User: The target is dTTP/UTP pyrophosphatase from Planctomycetota.

Target sequence: MRRLVLASASPRRRQLLAQLGCPFDVAVPEADEQLDASVSPRELAQRLARLKAESVAKTFPDALILGADTLVATGGELIGKPADRQDAVRILSRLSGTRHRVITGICILDAASGQTWQDAEETWVTMRPMSRAEIEAYVDSGEAMGKAGAYAIQETGDRYVEKVEGSFSNVVGLPLELLARMLKPLL

Starting minibinder: SELELIEKIKKFHQEVFLAVMEELKILSKKDAALAFRLRKKAHKIFESFLNSINAVEKFLKEEEKKKQ

Here is the predicted structure of the unmutated complex.
């Protein structure tokens, strides 16, 4: 049985991966990189996921390393993590009442061989209109910081999400359906 | 062994969990409100089952240590 290492600082991804019931270790990846609008969101998410897996592979040379990266896109624009409180309010105001994409790239890296398997999951989220007061209260709760799109969805749902078309676990942070298909032949 | 049986049960849980999640993904494109409600119920059920399996595994490992 191969050792599996999740290269992520995200408690949500750890919790999601645990639902698959297979054993794994967690390591914090070094790579954090700029958004690059010159490639598609799908391609960028996969590239960033790979960088995260590669940064951990040096520490675990006999493991399968799982990297993931989540992007939010509306229209032709990528929505990154908020820089500060005001940016979080701006981002949520932009996404409030809209239908937008959540794209997570996955990279599984065999640290011993250097072989990789990469794919991405795309899910459409419709957010109900939020009042300015609701946005500010959400941002002041601290939930918005550190997340692309400035919002978190709880695994049981979120009061501000109207629809999810696709993988719900993807919106939380890790597309379990895709990930399980990728892991099945490797474990 | 009892630990081997636990491993089989974990694999079965994974298979059923993923099948349900895949069906909910499909349903979410046809009836998002229903899929959302069913996902909440399914999430609680599978989380509880996995927690129970893990608790039994922990107990079995601790009993093995007592036998030395």
């Amino acid at each position: 049985m191969r050792r599996l290492v999740l290269a992520s600082a995200s408690p949500r991804r750890r919790q999601l991966l645990a639902q698959l019931g297979c054993p794994f270790d967690v390591a914090v990846p070094e790579a954090d990189e700029q958004l690059d609008a010159s490639v598609s969101p799908r391609e960028l998410a996969q590239r960033l996921a790979r960088l995260k897996a590669e940064s951990v592979a040096k520490t675990f040379p006999d493991a399968l390393i799982l990297g993931a990266d989540t992007l939010v896109a509306t229209g032709g624009e990528l929505i990154g993590k908020p820089a500060d409180r005001q940016d979080a309010v701006r981002i949520l105001s932009r996404l409030s009442g809209t239908r937008h994409r959540v794209i997570t790239g996955i990279c599984i890296l065999d640290a011993a061989s250097g072989q990789t398997w990469q794919d991405a999951e795309e899910t459409w989220v419709t957010m109900r209109p939020m009042s300015r007061a609701e946005i500010e209260a959400y941002v002041d709760s601290g939930e918005a910081m550190g997340k692309a799109g400035a919002y978190a969805i709880q695994e049981t749902g979120d009061r501000y999400v109207e629809k999810v078309e696709g993988s719900f676990s993807n919106v939380v942070g890790l597309p379990l359906e895709l990930l399980a298909r990728m892991l099945k032949p490797l474990l | 062994s009892e630990l081997e049986l636990i491993e089989k049960i974990k694999k079965f849980h994974q298979e059923v969990f993923l099948a349900v999640m895949e069906e909910l993904k499909i349903l979410s494109k046809k009836d998002a409100a229903l899929a959302f409600r069913l996902r909440k119920k399914a999430h609680k059920i599978f989380e509880s089952f996995l927690n129970s399996i893990n608790a039994v595994e922990k107990f079995l490992k601790e009993e093995e240590k007592k036998k030395q």

Advisor: All structures and binding effects here are computed, not measured.

User: If I mutate the binder's Leu18 to Tyr, does binding go down?

Advisor: Yes, predicted binding drops sharply. Leu18, on helix 1, nestles against the target's Leu20 and Ala180, whereas the variant cannot be placed reliably. Tyrosine is probably too bulky for that nonpolar spot.

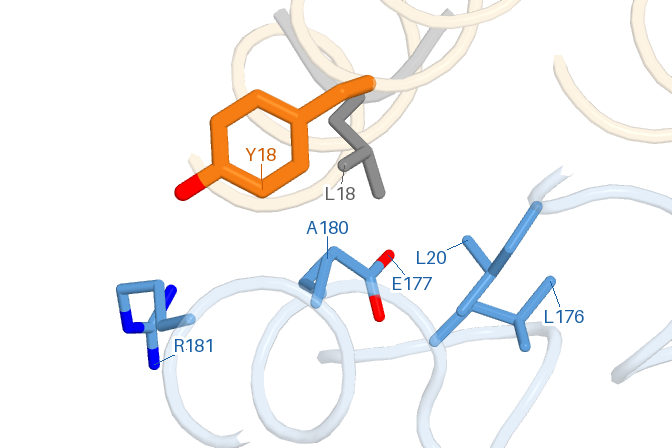
Leu18 to Tyr, old side chain gray and new orange, with target residues including Leu20 and Ala180 in blue. Only one of the repeated predictions is pictured each time, with dashes for its possible hydrogen bonds; the description keeps to bonds found in a majority of the models.

User: Would Met21 to Phe with Glu22 to Asp make the binder better?

Advisor: Probably not; it looks worse. On helix 1, Met21 touches the target's Glu177, and Glu22 forms a salt bridge with its Arg181. The variant's placement is uncertain. A rigid ring or a shorter acid could each be responsible.

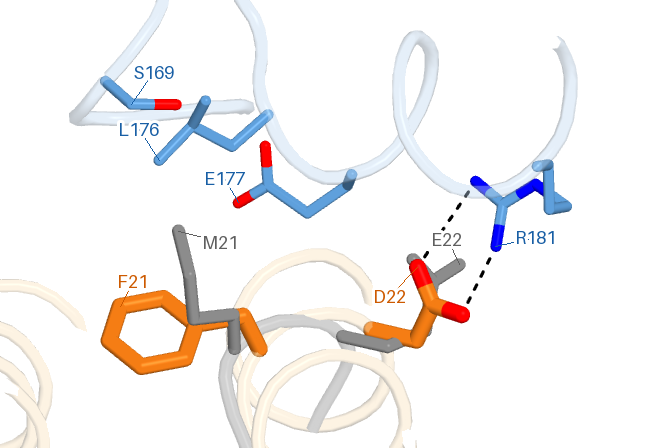
Met21 to Phe and Glu22 to Asp, with target Glu177 and Arg181.

User: Does the Met21 to Asn variant still hold onto the target as well?

Advisor: No, it is predicted to hold on less well. No dependable binding position emerges, but short, polar asparagine may fail to replace methionine's contact with target Glu177.

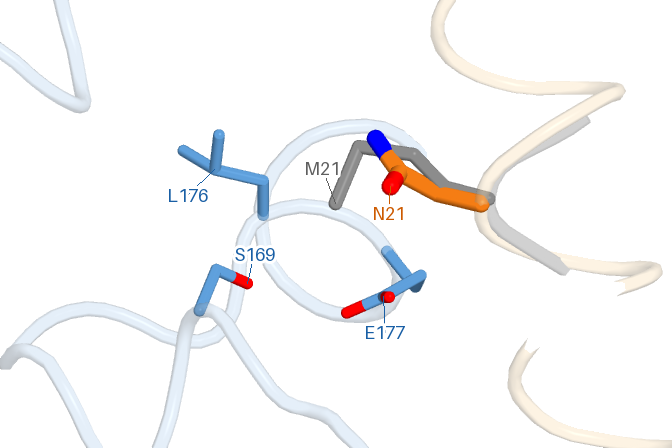
Met21 to Asn, with target Ser169, Leu176 and Glu177.

User: Tell me whether the His43 to Ile variant gains or loses affinity.

Advisor: It loses predicted affinity. His43, on helix 2, only grazes target Gln19, and the variant's placement is unclear, so the contacts don't explain the loss.

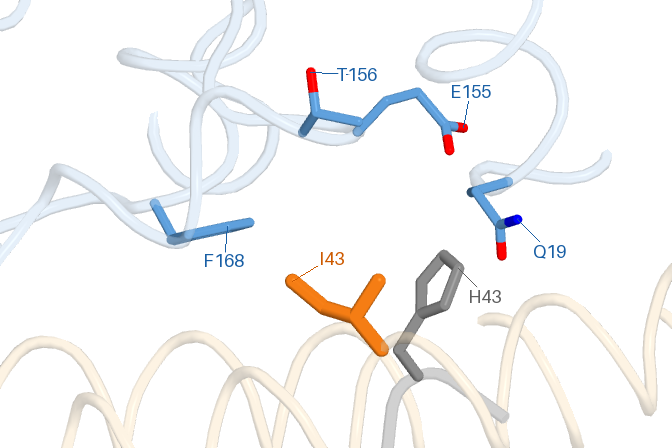
His43 to Ile, with target Gln19 and Phe168.

User: Indicate whether Ile9 to Val raises, lowers or preserves binding.

Advisor: It roughly preserves predicted binding. Neither side chain at this helix 1 position keeps in contact with the target. The starting design remains the incumbent.

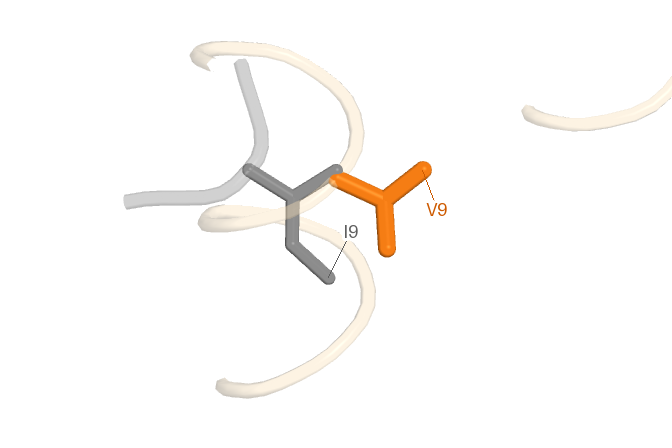
Ile9 to Val, with no target residue near enough to draw.

User: If I introduce Leu18 to Ala and His43 to Met, does binding go down?

Advisor: Yes, computed binding falls steeply, and the complex becomes uncertain. Alanine probably cannot fill leucine's place against target Leu20 and Ala180, though replacing His43 may contribute too.

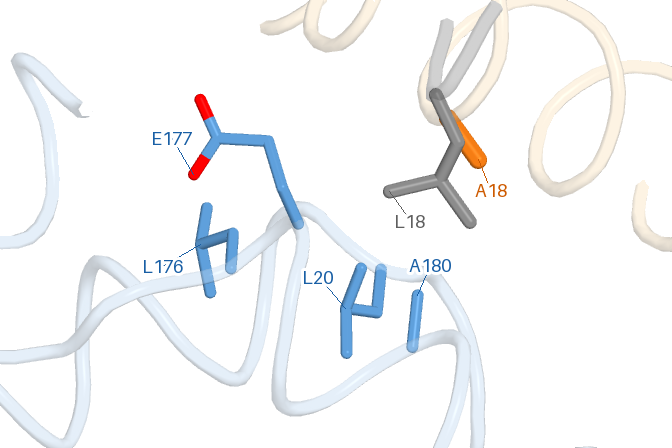
Leu18 to Ala, with target Leu20, Leu176 and Ala180.

User: Would Lys10 to Leu with Lys25 to Thr improve the binder?

Advisor: Probably not; it looks worse. On helix 1, Lys10 has no lasting target contact, while Lys25 forms a salt bridge with target Glu121 and lies against its Gly166 and Ser167. The variant has no reliable placement, but losing that charge pair is a plausible cause.

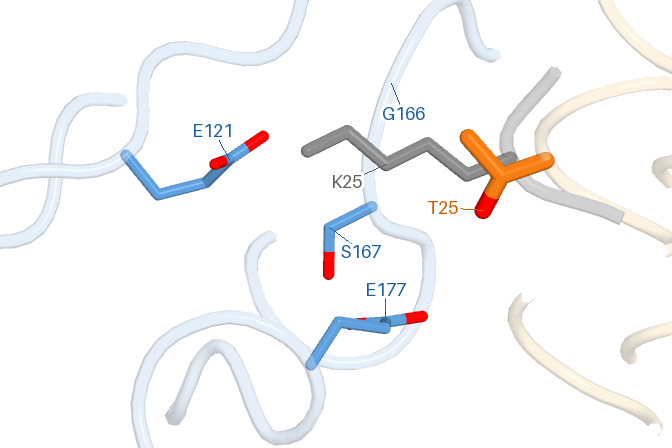
Lys25 to Thr, with target Glu121, Gly166 and Ser167.

User: With Glu22 to Lys and Lys40 to Ile, does the binder hold on as well?

Advisor: No, its predicted hold is far weaker. The new contacts are uncertain, but Lys22 would put a positive charge by target Arg181, probably turning attraction into repulsion. Lys40, on helix 2, has no consistent target partner in this incumbent, though its mutation could also matter.

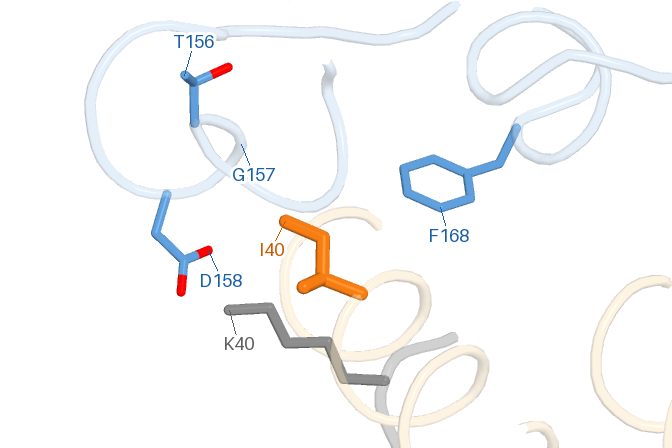
Lys40 to Ile, with target Asp158 and Phe168.

User: Does the Lys25 to Ser variant gain or lose affinity?

Advisor: It loses modelled affinity, and its position on the target is unresolved. Serine cannot form the salt bridge with target Glu121, which suggests that lysine is useful despite the like charge of target Arg181 nearby.

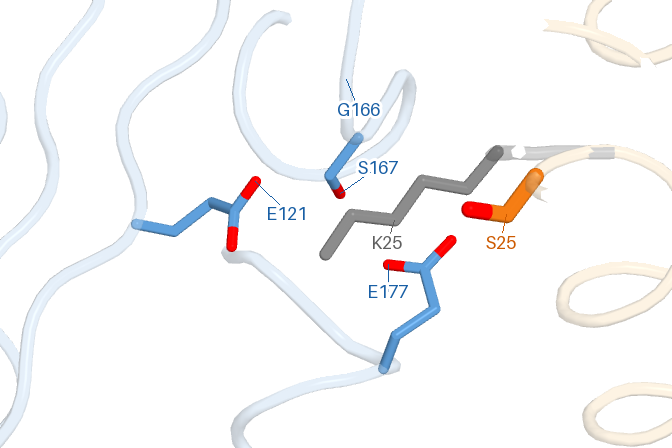
Lys25 to Ser, with target Glu121, Gly166 and Ser167.

User: Does Lys10 to Leu with Met21 to Arg raise, lower or preserve binding?

Advisor: It lowers predicted binding greatly. Met21 touches target Glu177, so arginine might seem a natural partner, yet no trustworthy complex emerges. A long, charged side chain may fit poorly there, but its effect cannot be separated from that of Leu10.

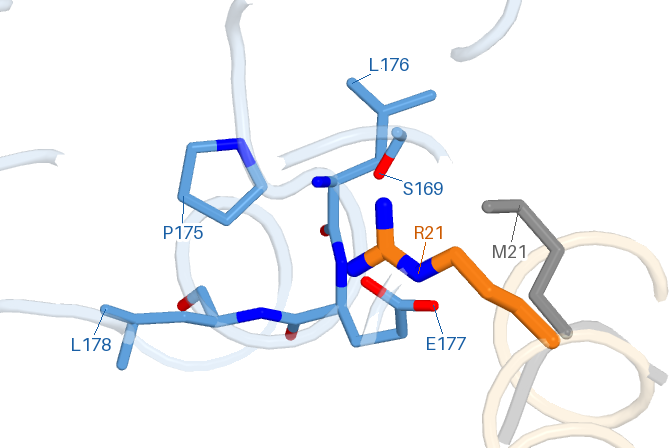
Met21 to Arg, laid onto the earlier design's pose, with target Leu176 and Glu177.

User: If I introduce Leu50 to Val, does binding go down?

Advisor: Yes, it is predicted to drop, so the starting design is still the incumbent. Both side chains meet target Gln19 from helix 2, leaving the contacts uninformative. Valine's shorter reach or lower helix preference might matter.

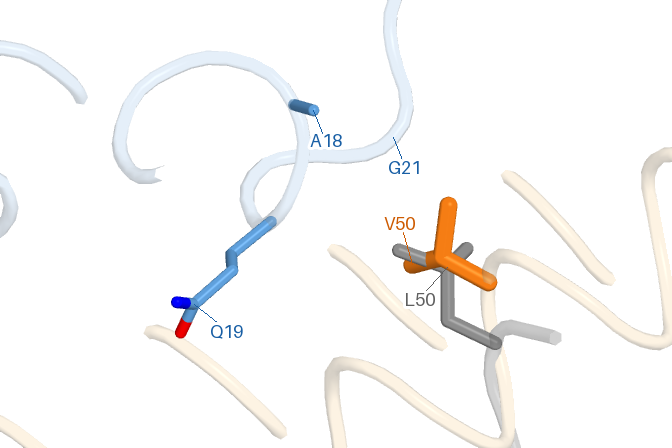
Leu50 to Val, with target Ala18, Gln19 and Gly21.

User: Would Gln14 to Ala make the binder better?

Advisor: Probably, yes, and this variant becomes the incumbent. On helix 1, Gln14 only brushes target Leu20, whereas alanine settles against it. The binder's His13 also gains a hydrogen bond to target Gln19, its Leu18 reaches target Leu176, and its Leu50 meets target Ala18. A small, helix-friendly residue may let the surfaces fit more closely.

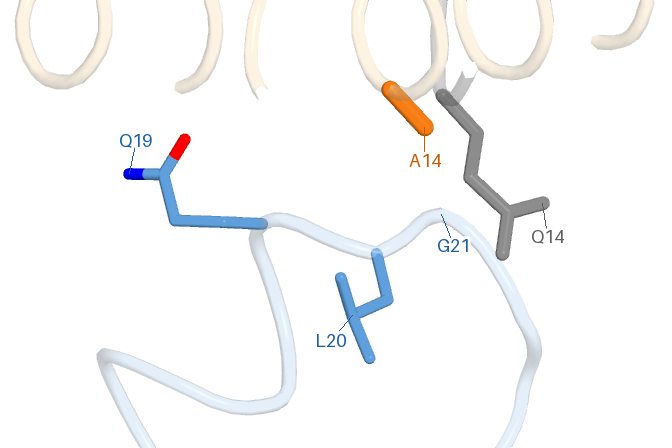
Gln14 to Ala, with target Gln19, Leu20 and Gly21.

User: If I add Lys40 to His, does the binder hold on as well as before?

Advisor: No, its predicted hold weakens, so lysine stays. In the Ala14 incumbent, Lys40 forms a salt bridge with target Asp158. Histidine only skims the target's Asp158 and Phe168, probably being too short and too weakly charged to substitute.

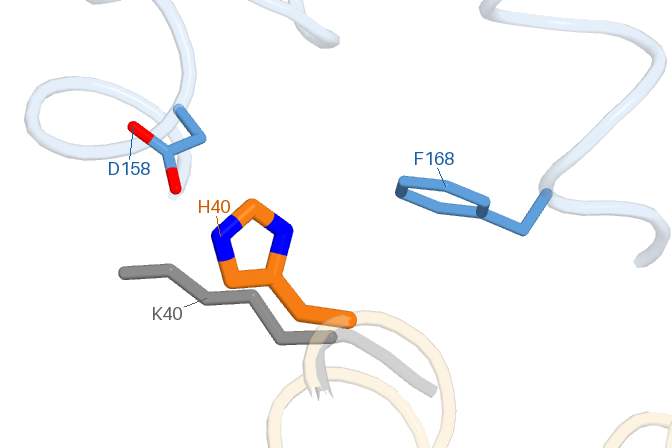
Lys40 to His, with target Asp158 and Phe168.

User: Tell me whether the Phe17 to Tyr variant gains or loses affinity.

Advisor: It gains predicted affinity and becomes the incumbent, retaining Ala14. Either ring, on helix 1, rests against target Gln19 and Leu176. Elsewhere, binder Arg39 gains a hydrogen bond to the backbone of target Val164, while binder Met21 and Glu22 leave target Glu177, and Glu22 loses its salt bridge with target Arg181. These mixed changes don't clearly explain the gain.

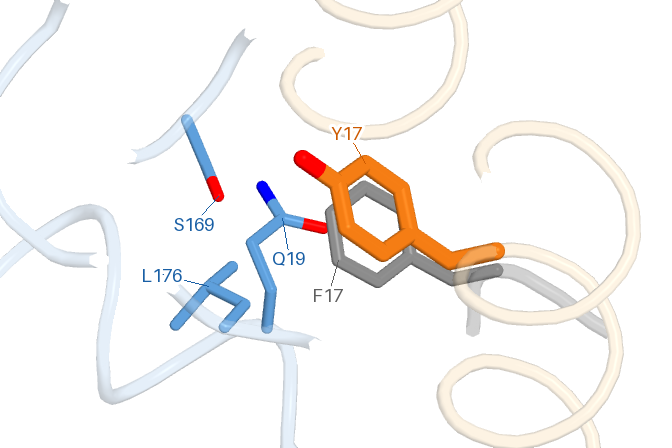
Phe17 to Tyr, with target Gln19, Ser169 and Leu176.

User: Indicate whether Arg39 to Met with His43 to Phe raises, lowers or preserves binding.

Advisor: It raises predicted binding, and both helix 2 mutations join the incumbent. Arg39 touches target Phe168 and hydrogen bonds to the target backbone at Val164 and Gly166; methionine gives up those bonds and lies against Val164 and Phe168. His43 meets target Phe168, while phenylalanine also reaches the target's Leu16 and Val172. Better coverage of this hydrophobic patch probably helps, though neither mutation can be credited alone.

Salt bridges also return between binder Glu22 and target Arg181, and between binder Lys25 and target Glu121. Lys25 again sits near the like-charged Arg181, and binder Tyr17 leaves target Gln19.

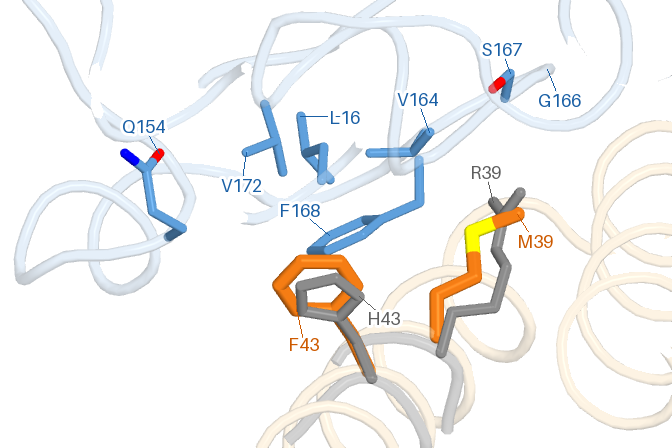
Arg39 to Met and His43 to Phe, with target Leu16, Val164, Phe168 and Val172.

User: If I introduce Ala32 to Pro, does binding go down?

Advisor: No, predicted binding holds about steady. On helix 2, proline keeps alanine's contacts with target Lys163 and Glu165. A backbone hydrogen bond with target Val164 appears without evident benefit, so the incumbent keeps Ala32.

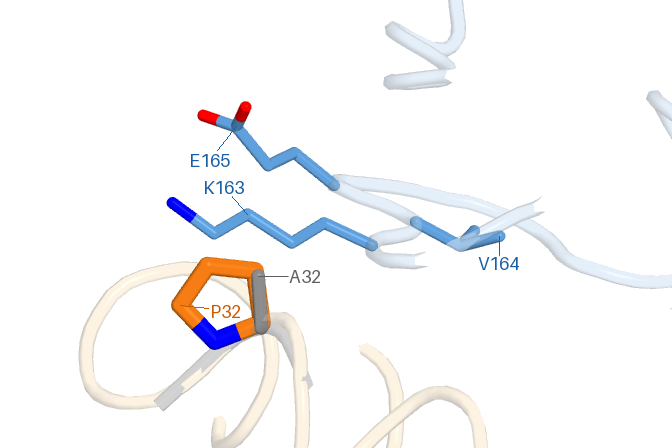
Ala32 to Pro, with target Lys163, Val164 and Glu165.

User: Would Phe36 to Ile with Glu47 to Phe make the binder better?

Advisor: Probably not; it looks worse, and the incumbent stands. On helix 2, Phe36 spans the target's Ile153, Val161, Lys163, Val164 and Phe168. Isoleucine picks up target Glu162 but loses Ile153 and Phe168. Phe47 leans on target Gln15 and Gln19, which Glu47 hardly reaches. Among other shifts, binder Leu18 leaves target Ala180, and binder Glu22 loses its bridge to target Arg181. Losing the broad ring at position 36 may be the cost, but either mutation could be responsible.

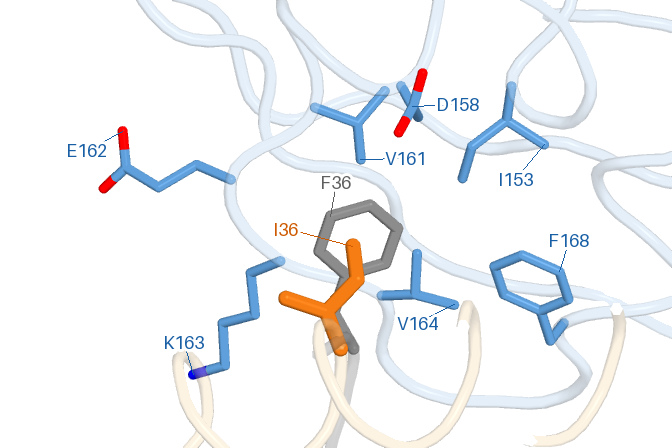
Phe36 to Ile, with target Ile153, Val161, Val164 and Phe168.

User: Which design is best overall?

Advisor: The one carrying Gln14 to Ala, Phe17 to Tyr, Arg39 to Met and His43 to Phe. It is predicted to bind far better than the start, with a confidently modelled interface.

Final sequence: SELELIEKIKKFHAEVYLAVMEELKILSKKDAALAFRLMKKAFKIFESFLNSINAVEKFLKEEEKKKQ

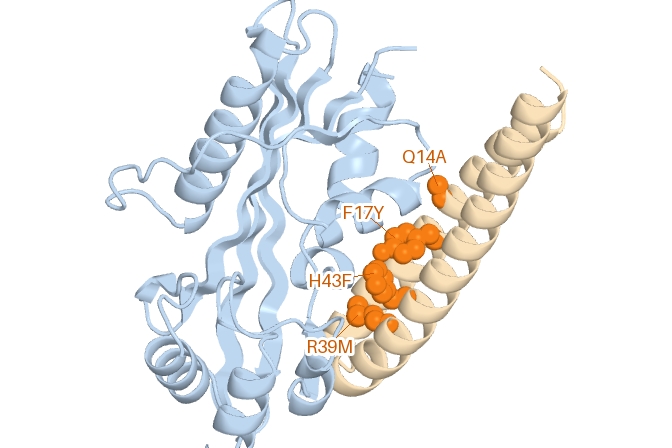
The final complex, target pale blue and binder pale orange, with side chains that differ from the start as orange spheres.

User: What does this target want from a binder?

Advisor: The predictions favor close nonpolar contact supported by salt bridges. On binder helix 1, that means small Ala14 against target Leu20, Tyr17 against target Leu176, and Leu18 among the target's Leu20, Leu176 and Ala180, with binder His13 hydrogen bonding to target Gln19. Around target Phe168, they favor the binder's flexible Met21 and Met39 and aromatic Phe36 and Phe43, although the evidence for the last three comes from paired mutations. Binder Leu50 covers target Ala18 and Gln19. The favored charges are the binder's Glu22, Lys25 and Lys40, facing the target's Arg181, Glu121 and Asp158 respectively.

The predictions disfavor tyrosine at binder position 18, asparagine at 21, serine at 25, histidine at 40, isoleucine at 43 and valine at 50. Paired mutations also suggest, less firmly, avoiding a much smaller residue at 18, a ring or positive charge at 21, a shortened or reversed charge at 22, and loss of the ring at 36.